Biochemist: The target is a peptidase C-terminal archaeal/bacterial domain-containing protein from Nostoc.

Target sequence: MNGQILQASLKNGDRTLPNNSYFHTYVFEGKAGQQITIEMDSQQIDPQLYLLLPSKERLITQNDDISPNNFNARLTVTLPENGVYYLLANTFEAGESGSYSLRAVVSHK

Starting minibinder: MTEKEREALERILELLKAMLKIGGPGPIVIMPKKERTDSIVELLESIAKNFVSYYDEDGTLVFFFQASEEELKEIIEKIEKILQ

This is the structural model for those sequences.
Amino acid sequence: MNGQILQASLKNGDRTLPNNSYFHTYVFEGKAGQQITIEMDSQQIDPQLYLLLPSKERLITQNDDISPNNFNARLTVTLPENGVYYLLANTFEAGESGSYSLRAVVSHK
Amino acid sequence: MTEKEREALERILELLKAMLKIGGPGPIVIMPKKERTDSIVELLESIAKNFVSYYDEDGTLVFFFQASEEELKEIIEKIEKILQ
């Protein structure tokens, strides 16, 4: 993967989830059978990822269960349906702010 | 413009409008090799002032718009004009 990496920041003034973490929502159209891997990395926040299918009000998956000292979040899934997906990028604890990087890898199986 | 290209722009337009409604960074456009043409890629690069993009090993384009709300509205207007 020779990908460029999206750089972004969670900050005071961003919207919050019910647990009071700041979050960003990314939207994309996916097709059933696509395998995606999303990685969110930071040196400033403890990242967390959720993938939702809002048309069905369904959580599809969340970041892999990795060691508690890992400051990256990774989410890998084979998409179950065609549709518009929401990717939520937030933090493990309330009020965390700082920069993060985000990248996506898509394979067509 | 081919019919495939028109259909691709229409899907991208829907994503941009959805992104505008929910607020946040710009959408991620995923375009498999067989749905992708050089003309659509060049168009996306020309209308997005800021973006990050790359090809994965299957030749799929992953394109992140990095756009403010104002920039999203401008991009939407440009695509709508093209689709007229």

Every structure and every effect on binding here is a computational prediction, not a measurement.

What does Y54→F, in the binder's second strand, do?

Structural biologist: Predicted affinity falls sharply. Y54 rests against the target's G3 and A104 and hydrogen-bonds to the A104 backbone. Phenylalanine lacks the hydroxyl for that bond, which may explain the loss, but the variant cannot be placed reliably on the target, so its contacts are unknown. The starting design remains the baseline.

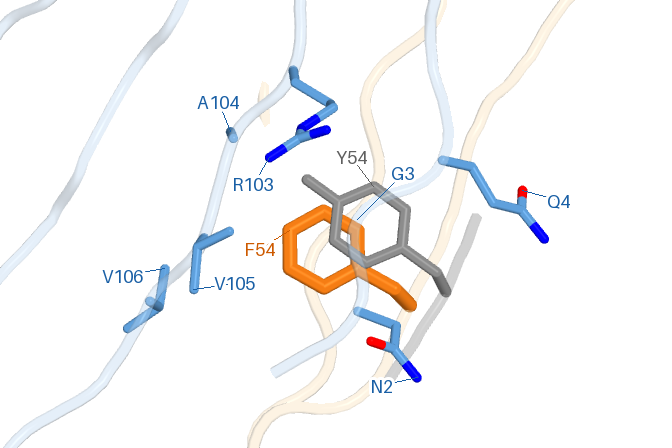
Binder Y54→F near target G3 and A104, with the old side chain gray, the new one orange and target residues blue. Dashes in these pictures mark polar contacts in a single prediction; only those that persist from model to model count as bonds in the text.

Biochemist: What about P25→D, in the loop before the binder's first strand?

Structural biologist: Computed binding goes up greatly, and this becomes the baseline. Proline lies against the target's H24 and Y26. Aspartate keeps the H24 contact, forms a salt bridge with target R15, and hydrogen-bonds to the target's T25 backbone through both its side chain and its backbone. Binder G26 also gains backbone bonds to target T25 and V27, although some contacts elsewhere lapse. Replacing rigid proline, which has no amide hydrogen, probably lets the strand pairing extend.

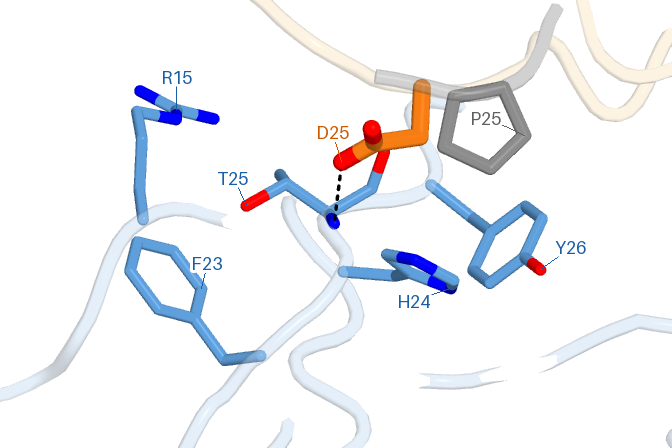
Binder P25→D with target R15, H24, T25 and Y26.

Biochemist: And V52→A, in the binder's second strand?

Structural biologist: It outperforms the baseline in silico and is carried forward. Alanine touches the same target residues as valine: Q4, I5 and L6. Next door, binder S53 gains a backbone hydrogen bond with target G3, while binder Y54 shifts from G3 to Q4. The smaller side chain may let the backbones settle closer together.

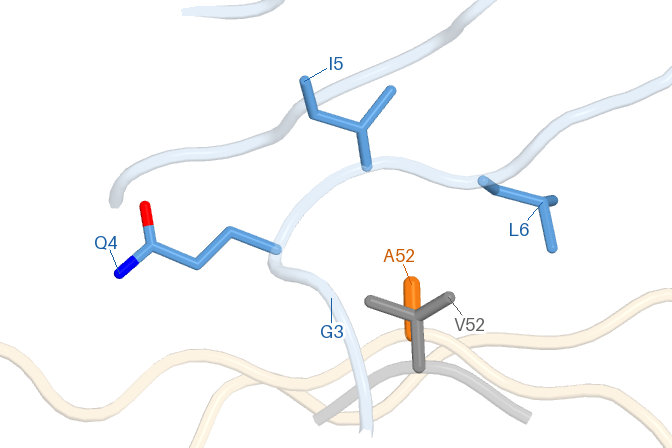
Binder V52→A beside target G3, Q4, I5 and L6.

Biochemist: How does G23→Q fare, in the loop after the binder's first helix?

Structural biologist: Predicted affinity is about the same, so glycine stays. Either residue hydrogen-bonds to target R15 through its backbone, and the glutamine side chain adds no contact. Elsewhere, binder R11 loses its salt bridge to target E29 but also escapes the like charge of target K31.

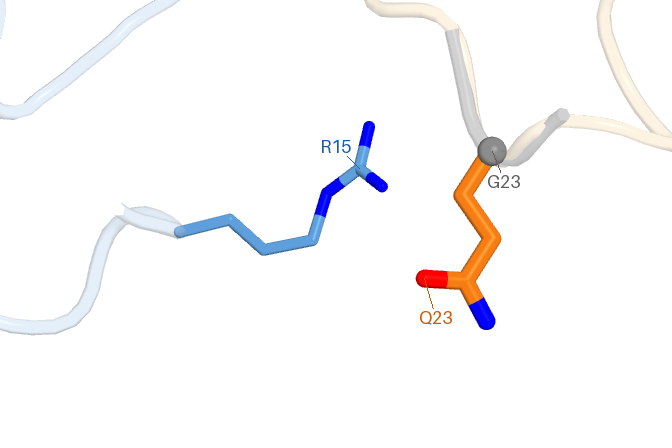
Binder G23→Q next to target R15.

Biochemist: What happens with I22→V, in that helix?

Structural biologist: Computed binding hardly moves, and the baseline stands. Valine keeps the backbone hydrogen bond to target R15 and the contact with target Y86. Being a carbon shorter, it no longer reaches target T25, apparently at little cost.

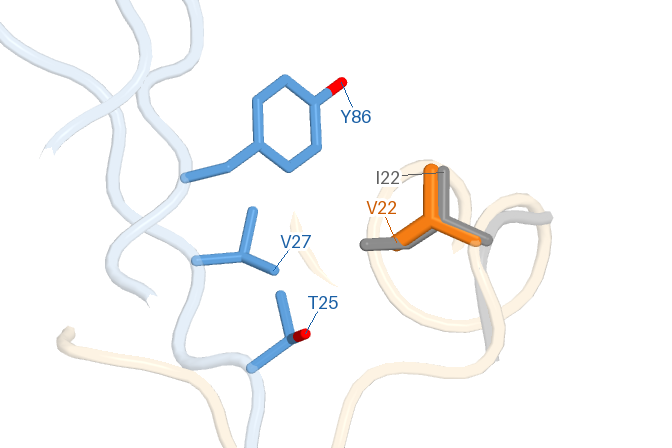
Binder I22→V among target T25, V27 and Y86.

Biochemist: And Q66→A, in the binder's third strand?

Structural biologist: The predicted effect is strongly negative, so glutamine is retained. In the current baseline, Q66 hydrogen-bonds to the target's H24 and Y26 and leans against Y26. Alanine only grazes target L6. This site seems to need a side chain with enough reach and a polar end to engage those rings.

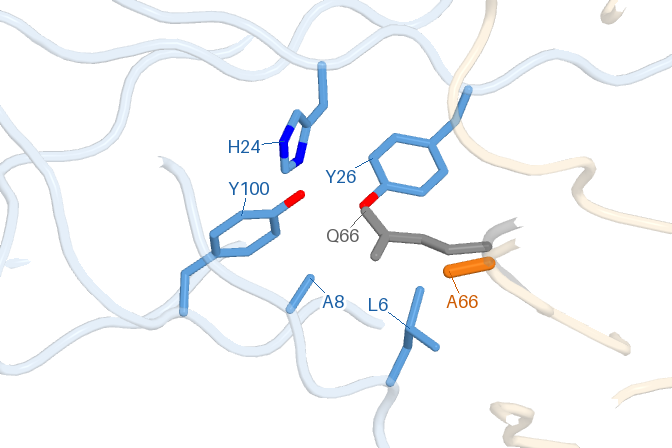
Binder Q66→A with target L6, H24 and Y26.

Biochemist: What does F64→M do on the same strand?

Structural biologist: Predicted affinity rises, making this the new baseline. Methionine keeps phenylalanine's contacts with target L6 and R103 and also reaches L102. A flexible hydrophobic chain may fit this surface better than a rigid ring. Binder N50 also gains a hydrogen bond to the target's Q7 backbone, while binder R11 parts from target E29 and K31.

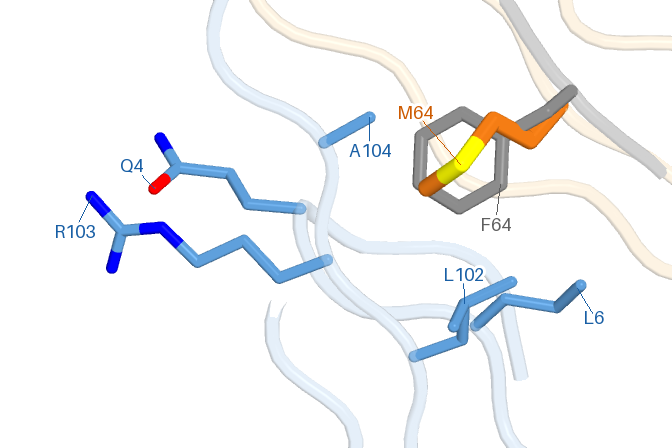
Binder F64→M near target L6, L102 and R103.

Biochemist: How about L15→H, in the binder's first helix?

Structural biologist: Computed binding goes down steeply, and leucine stays. L15 covers a hydrophobic patch formed by the target's V27, F28 and V84, whereas histidine touches only target E29. Binder Q66 also loses its hydrogen bond to target Y26. The polar imidazole is probably a poor match for that greasy patch.

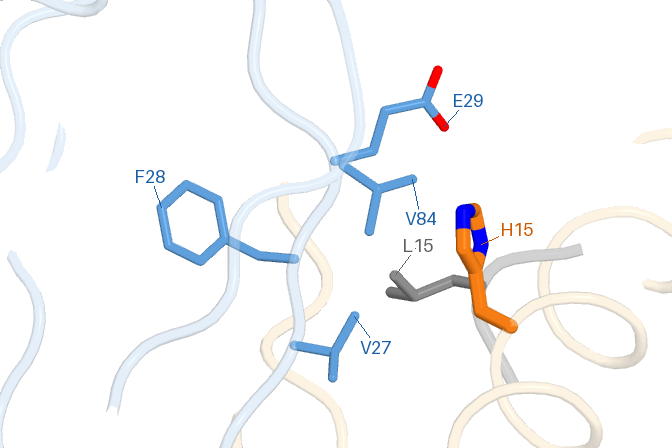
Binder L15→H with target V27, F28, E29 and V84.

Biochemist: What is the effect of D56→W, in the binder's second strand?

Structural biologist: That variant underperforms in silico and is set aside. Aspartate only brushes the target's V106 and S107. Tryptophan contacts target V105, and binder R11 returns to target E29 and K31. However, binder N50, V62 and M64 lose their respective contacts with target Q7, V106 and L102. The bulky ring may nudge the binder's sheet out of position.

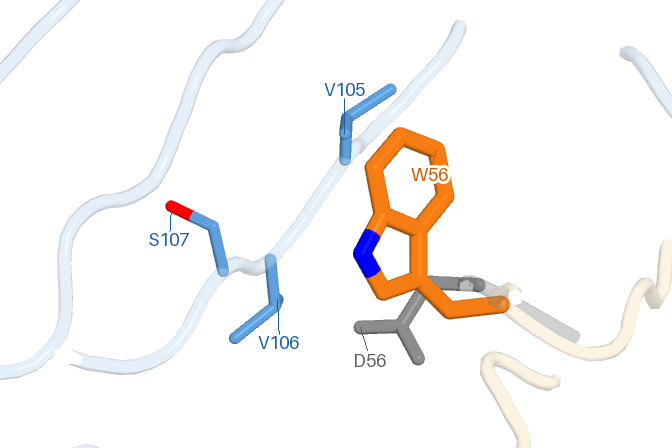
Binder D56→W alongside target V105, V106 and S107.

Biochemist: Back at binder position 54, what about Y54→E?

Structural biologist: The predicted effect is roughly neutral, so the baseline keeps tyrosine. Here Y54 touches the target's Q4, A104 and V105 and hydrogen-bonds to the backbone of A104 and V105. Glutamate gives up those bonds but still touches Q4 and V105, and it forms a salt bridge with target R103 that may compensate. Taken with the phenylalanine variant, this suggests that a polar group with a partner matters more than the ring.

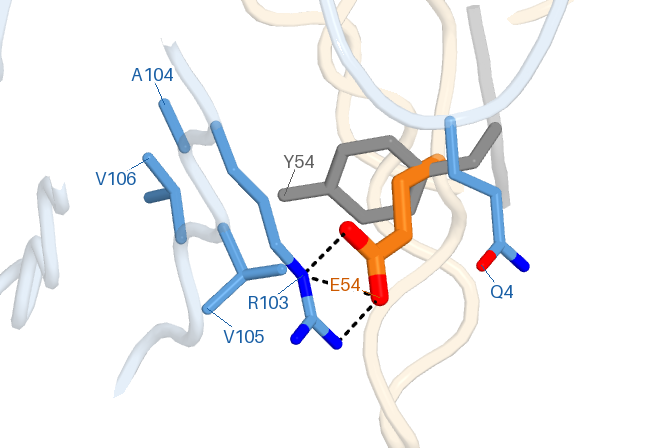
Binder Y54→E with target Q4, R103, A104 and V105.

Biochemist: And F51→Y, earlier in that strand?

Structural biologist: Predicted affinity holds about level, and the mutation is not kept. Both rings sit against target N2, though the variant lacks the hydrogen bond from its backbone to that residue. The added hydroxyl finds no partner on the target.

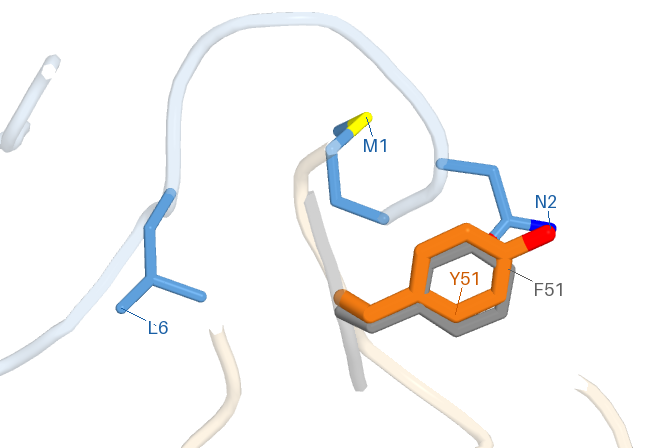
Binder F51→Y near target M1, N2 and L6.

Biochemist: What does D25→Y do in the binder's loop?

Structural biologist: Computed binding goes down, so aspartate stays. In this baseline D25 no longer shows the salt bridge to target R15, but its side chain still bonds to the target's T25 backbone. Tyrosine loses that bond, while keeping its own backbone pairing and touching target A8, H24 and Y26. Binder G23, G26 and Q66 also lose hydrogen bonds to target R15, T25 and H24, respectively. The extra packing apparently cannot repay the disturbed polar network.

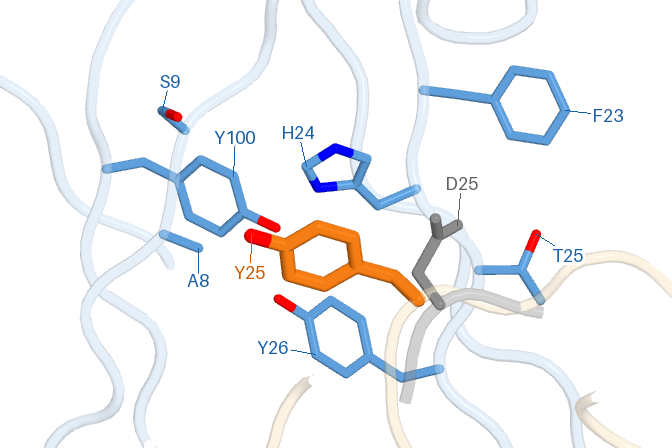
Binder D25→Y among target A8, H24, T25 and Y26.

Biochemist: How does I28→T fare, in the binder's first strand?

Structural biologist: It underperforms by a wide margin in silico and is dropped. Isoleucine nestles against the target's Y26 and F28 while its backbone pairs with V27. Threonine preserves the pairing and the F28 contact but loses Y26. Binder M64 also comes away from target L6 and L102, and binder Q66 trades its bond to target H24 for contact with L6. A smaller, polar residue seems to loosen the hydrophobic center of the interface.

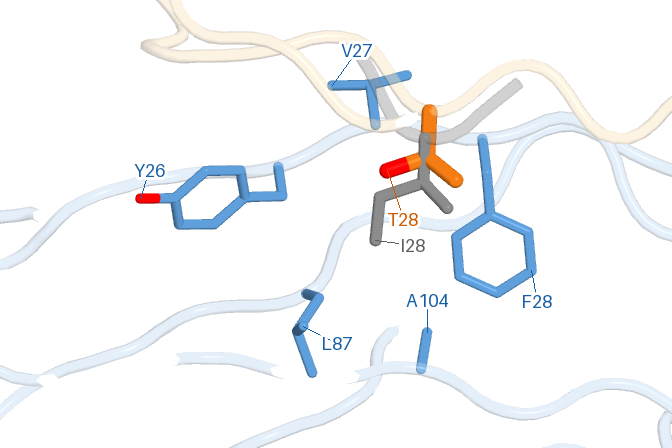
Binder I28→T with target Y26, V27 and F28.

Biochemist: What about G23→R in the binder's loop?

Structural biologist: Computed binding is essentially unchanged, as is the baseline. The backbone hydrogen bond to target R15 persists. Arginine adds contact with R15 but brings positive charges close together, and those effects may cancel.

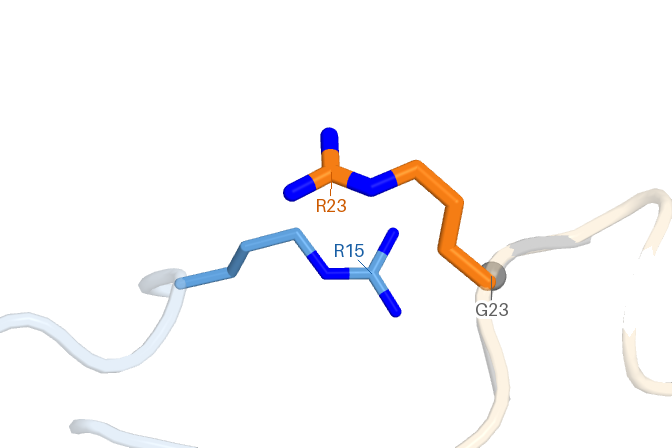
Binder G23→R beside target R15.

Biochemist: And G23→V at the same position?

Structural biologist: Predicted affinity falls a long way, so glycine remains. No reliable arrangement of the complex emerges, so contacts cannot explain the result. Since glutamine and arginine are tolerated, size alone is unlikely to be the cause. Valine branches right beside the backbone and may disfavor the loop shape that bonds to target R15.

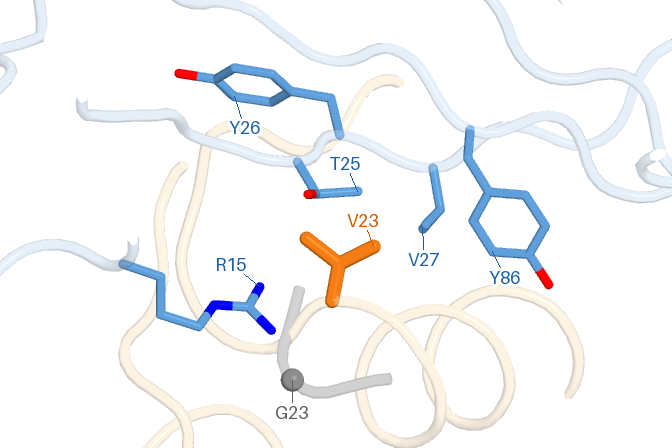
Binder G23→V laid onto the baseline's pose, near target R15, T25 and Y86.

Biochemist: What does the binder mutation I22→V do now that M64 is present?

Structural biologist: Again the predicted effect is about neutral, and isoleucine stays. Valine holds on to target R15 and Y86 and lets go of T25. This time binder N50 and M64 also lose their respective contacts with target Q7 and L102, which suggests those contacts are not decisive by themselves.

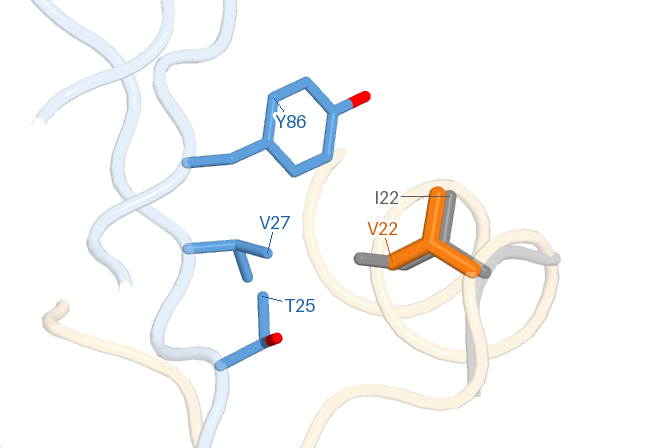
Binder I22→V with target T25, V27 and Y86.

Biochemist: And I22→Q there?

Structural biologist: The predicted effect is negative, and the baseline stands. Glutamine still touches target Y86, which gains a hydrogen bond with the backbone of binder A18. But the contact with target T25 goes, as do the backbone bonds from binder positions 22 and 23 to target R15. Valine sheds T25 without penalty, so losing R15 is the likelier cause. A branched hydrophobic residue may help hold this end of the helix in place.

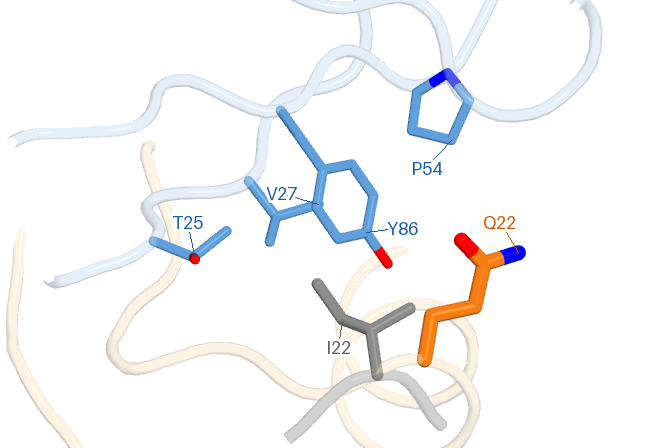
Binder I22→Q near target T25, V27 and Y86.

Biochemist: Which design comes out best overall?

Structural biologist: The one carrying P25→D, V52→A and F64→M. Its predicted binding is far better than that of the starting design, and its interface is modelled with confidence.

Final sequence: MTEKEREALERILELLKAMLKIGGDGPIVIMPKKERTDSIVELLESIAKNFASYYDEDGTLVFMFQASEEELKEIIEKIEKILQ

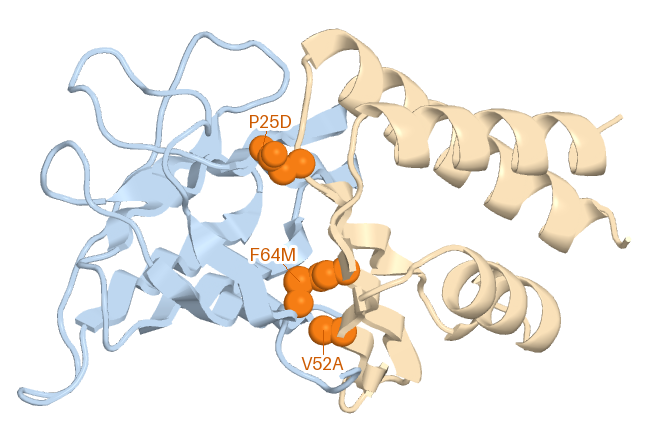
The whole final complex, with the target pale blue, the binder pale orange and the side chains of P25→D, V52→A and F64→M as orange spheres.

Biochemist: So what does this target want from a binder?

Structural biologist: The predictions favor backbone pairing supported by hydrophobic packing. Binder D25, G26 and I28 pair with the target's T25 and V27, while binder S53 pairs with target G3, apparently helped by a small alanine at 52. Binder L15 and I28 supply aliphatic side chains for the surface around target Y26, V27 and F28, and flexible methionine is preferred to phenylalanine at binder position 64. Binder M19, I30 and V62 add further packing, though no variant tests them.

Around that center, the predictions favor well-placed polar groups on the binder: aspartate at 25 for the target's T25 backbone, glutamine at 66 for target H24 and Y26, and tyrosine or glutamate at 54 for the target stretch from R103 to V105. Isoleucine or valine suits binder position 22, and position 23 accepts glycine, glutamine or arginine.

They disfavor polar replacements at binder positions 15, 22 and 28, removing the polar group at 54 or 66, proline or tyrosine at 25, valine at 23 and bulky tryptophan at 56.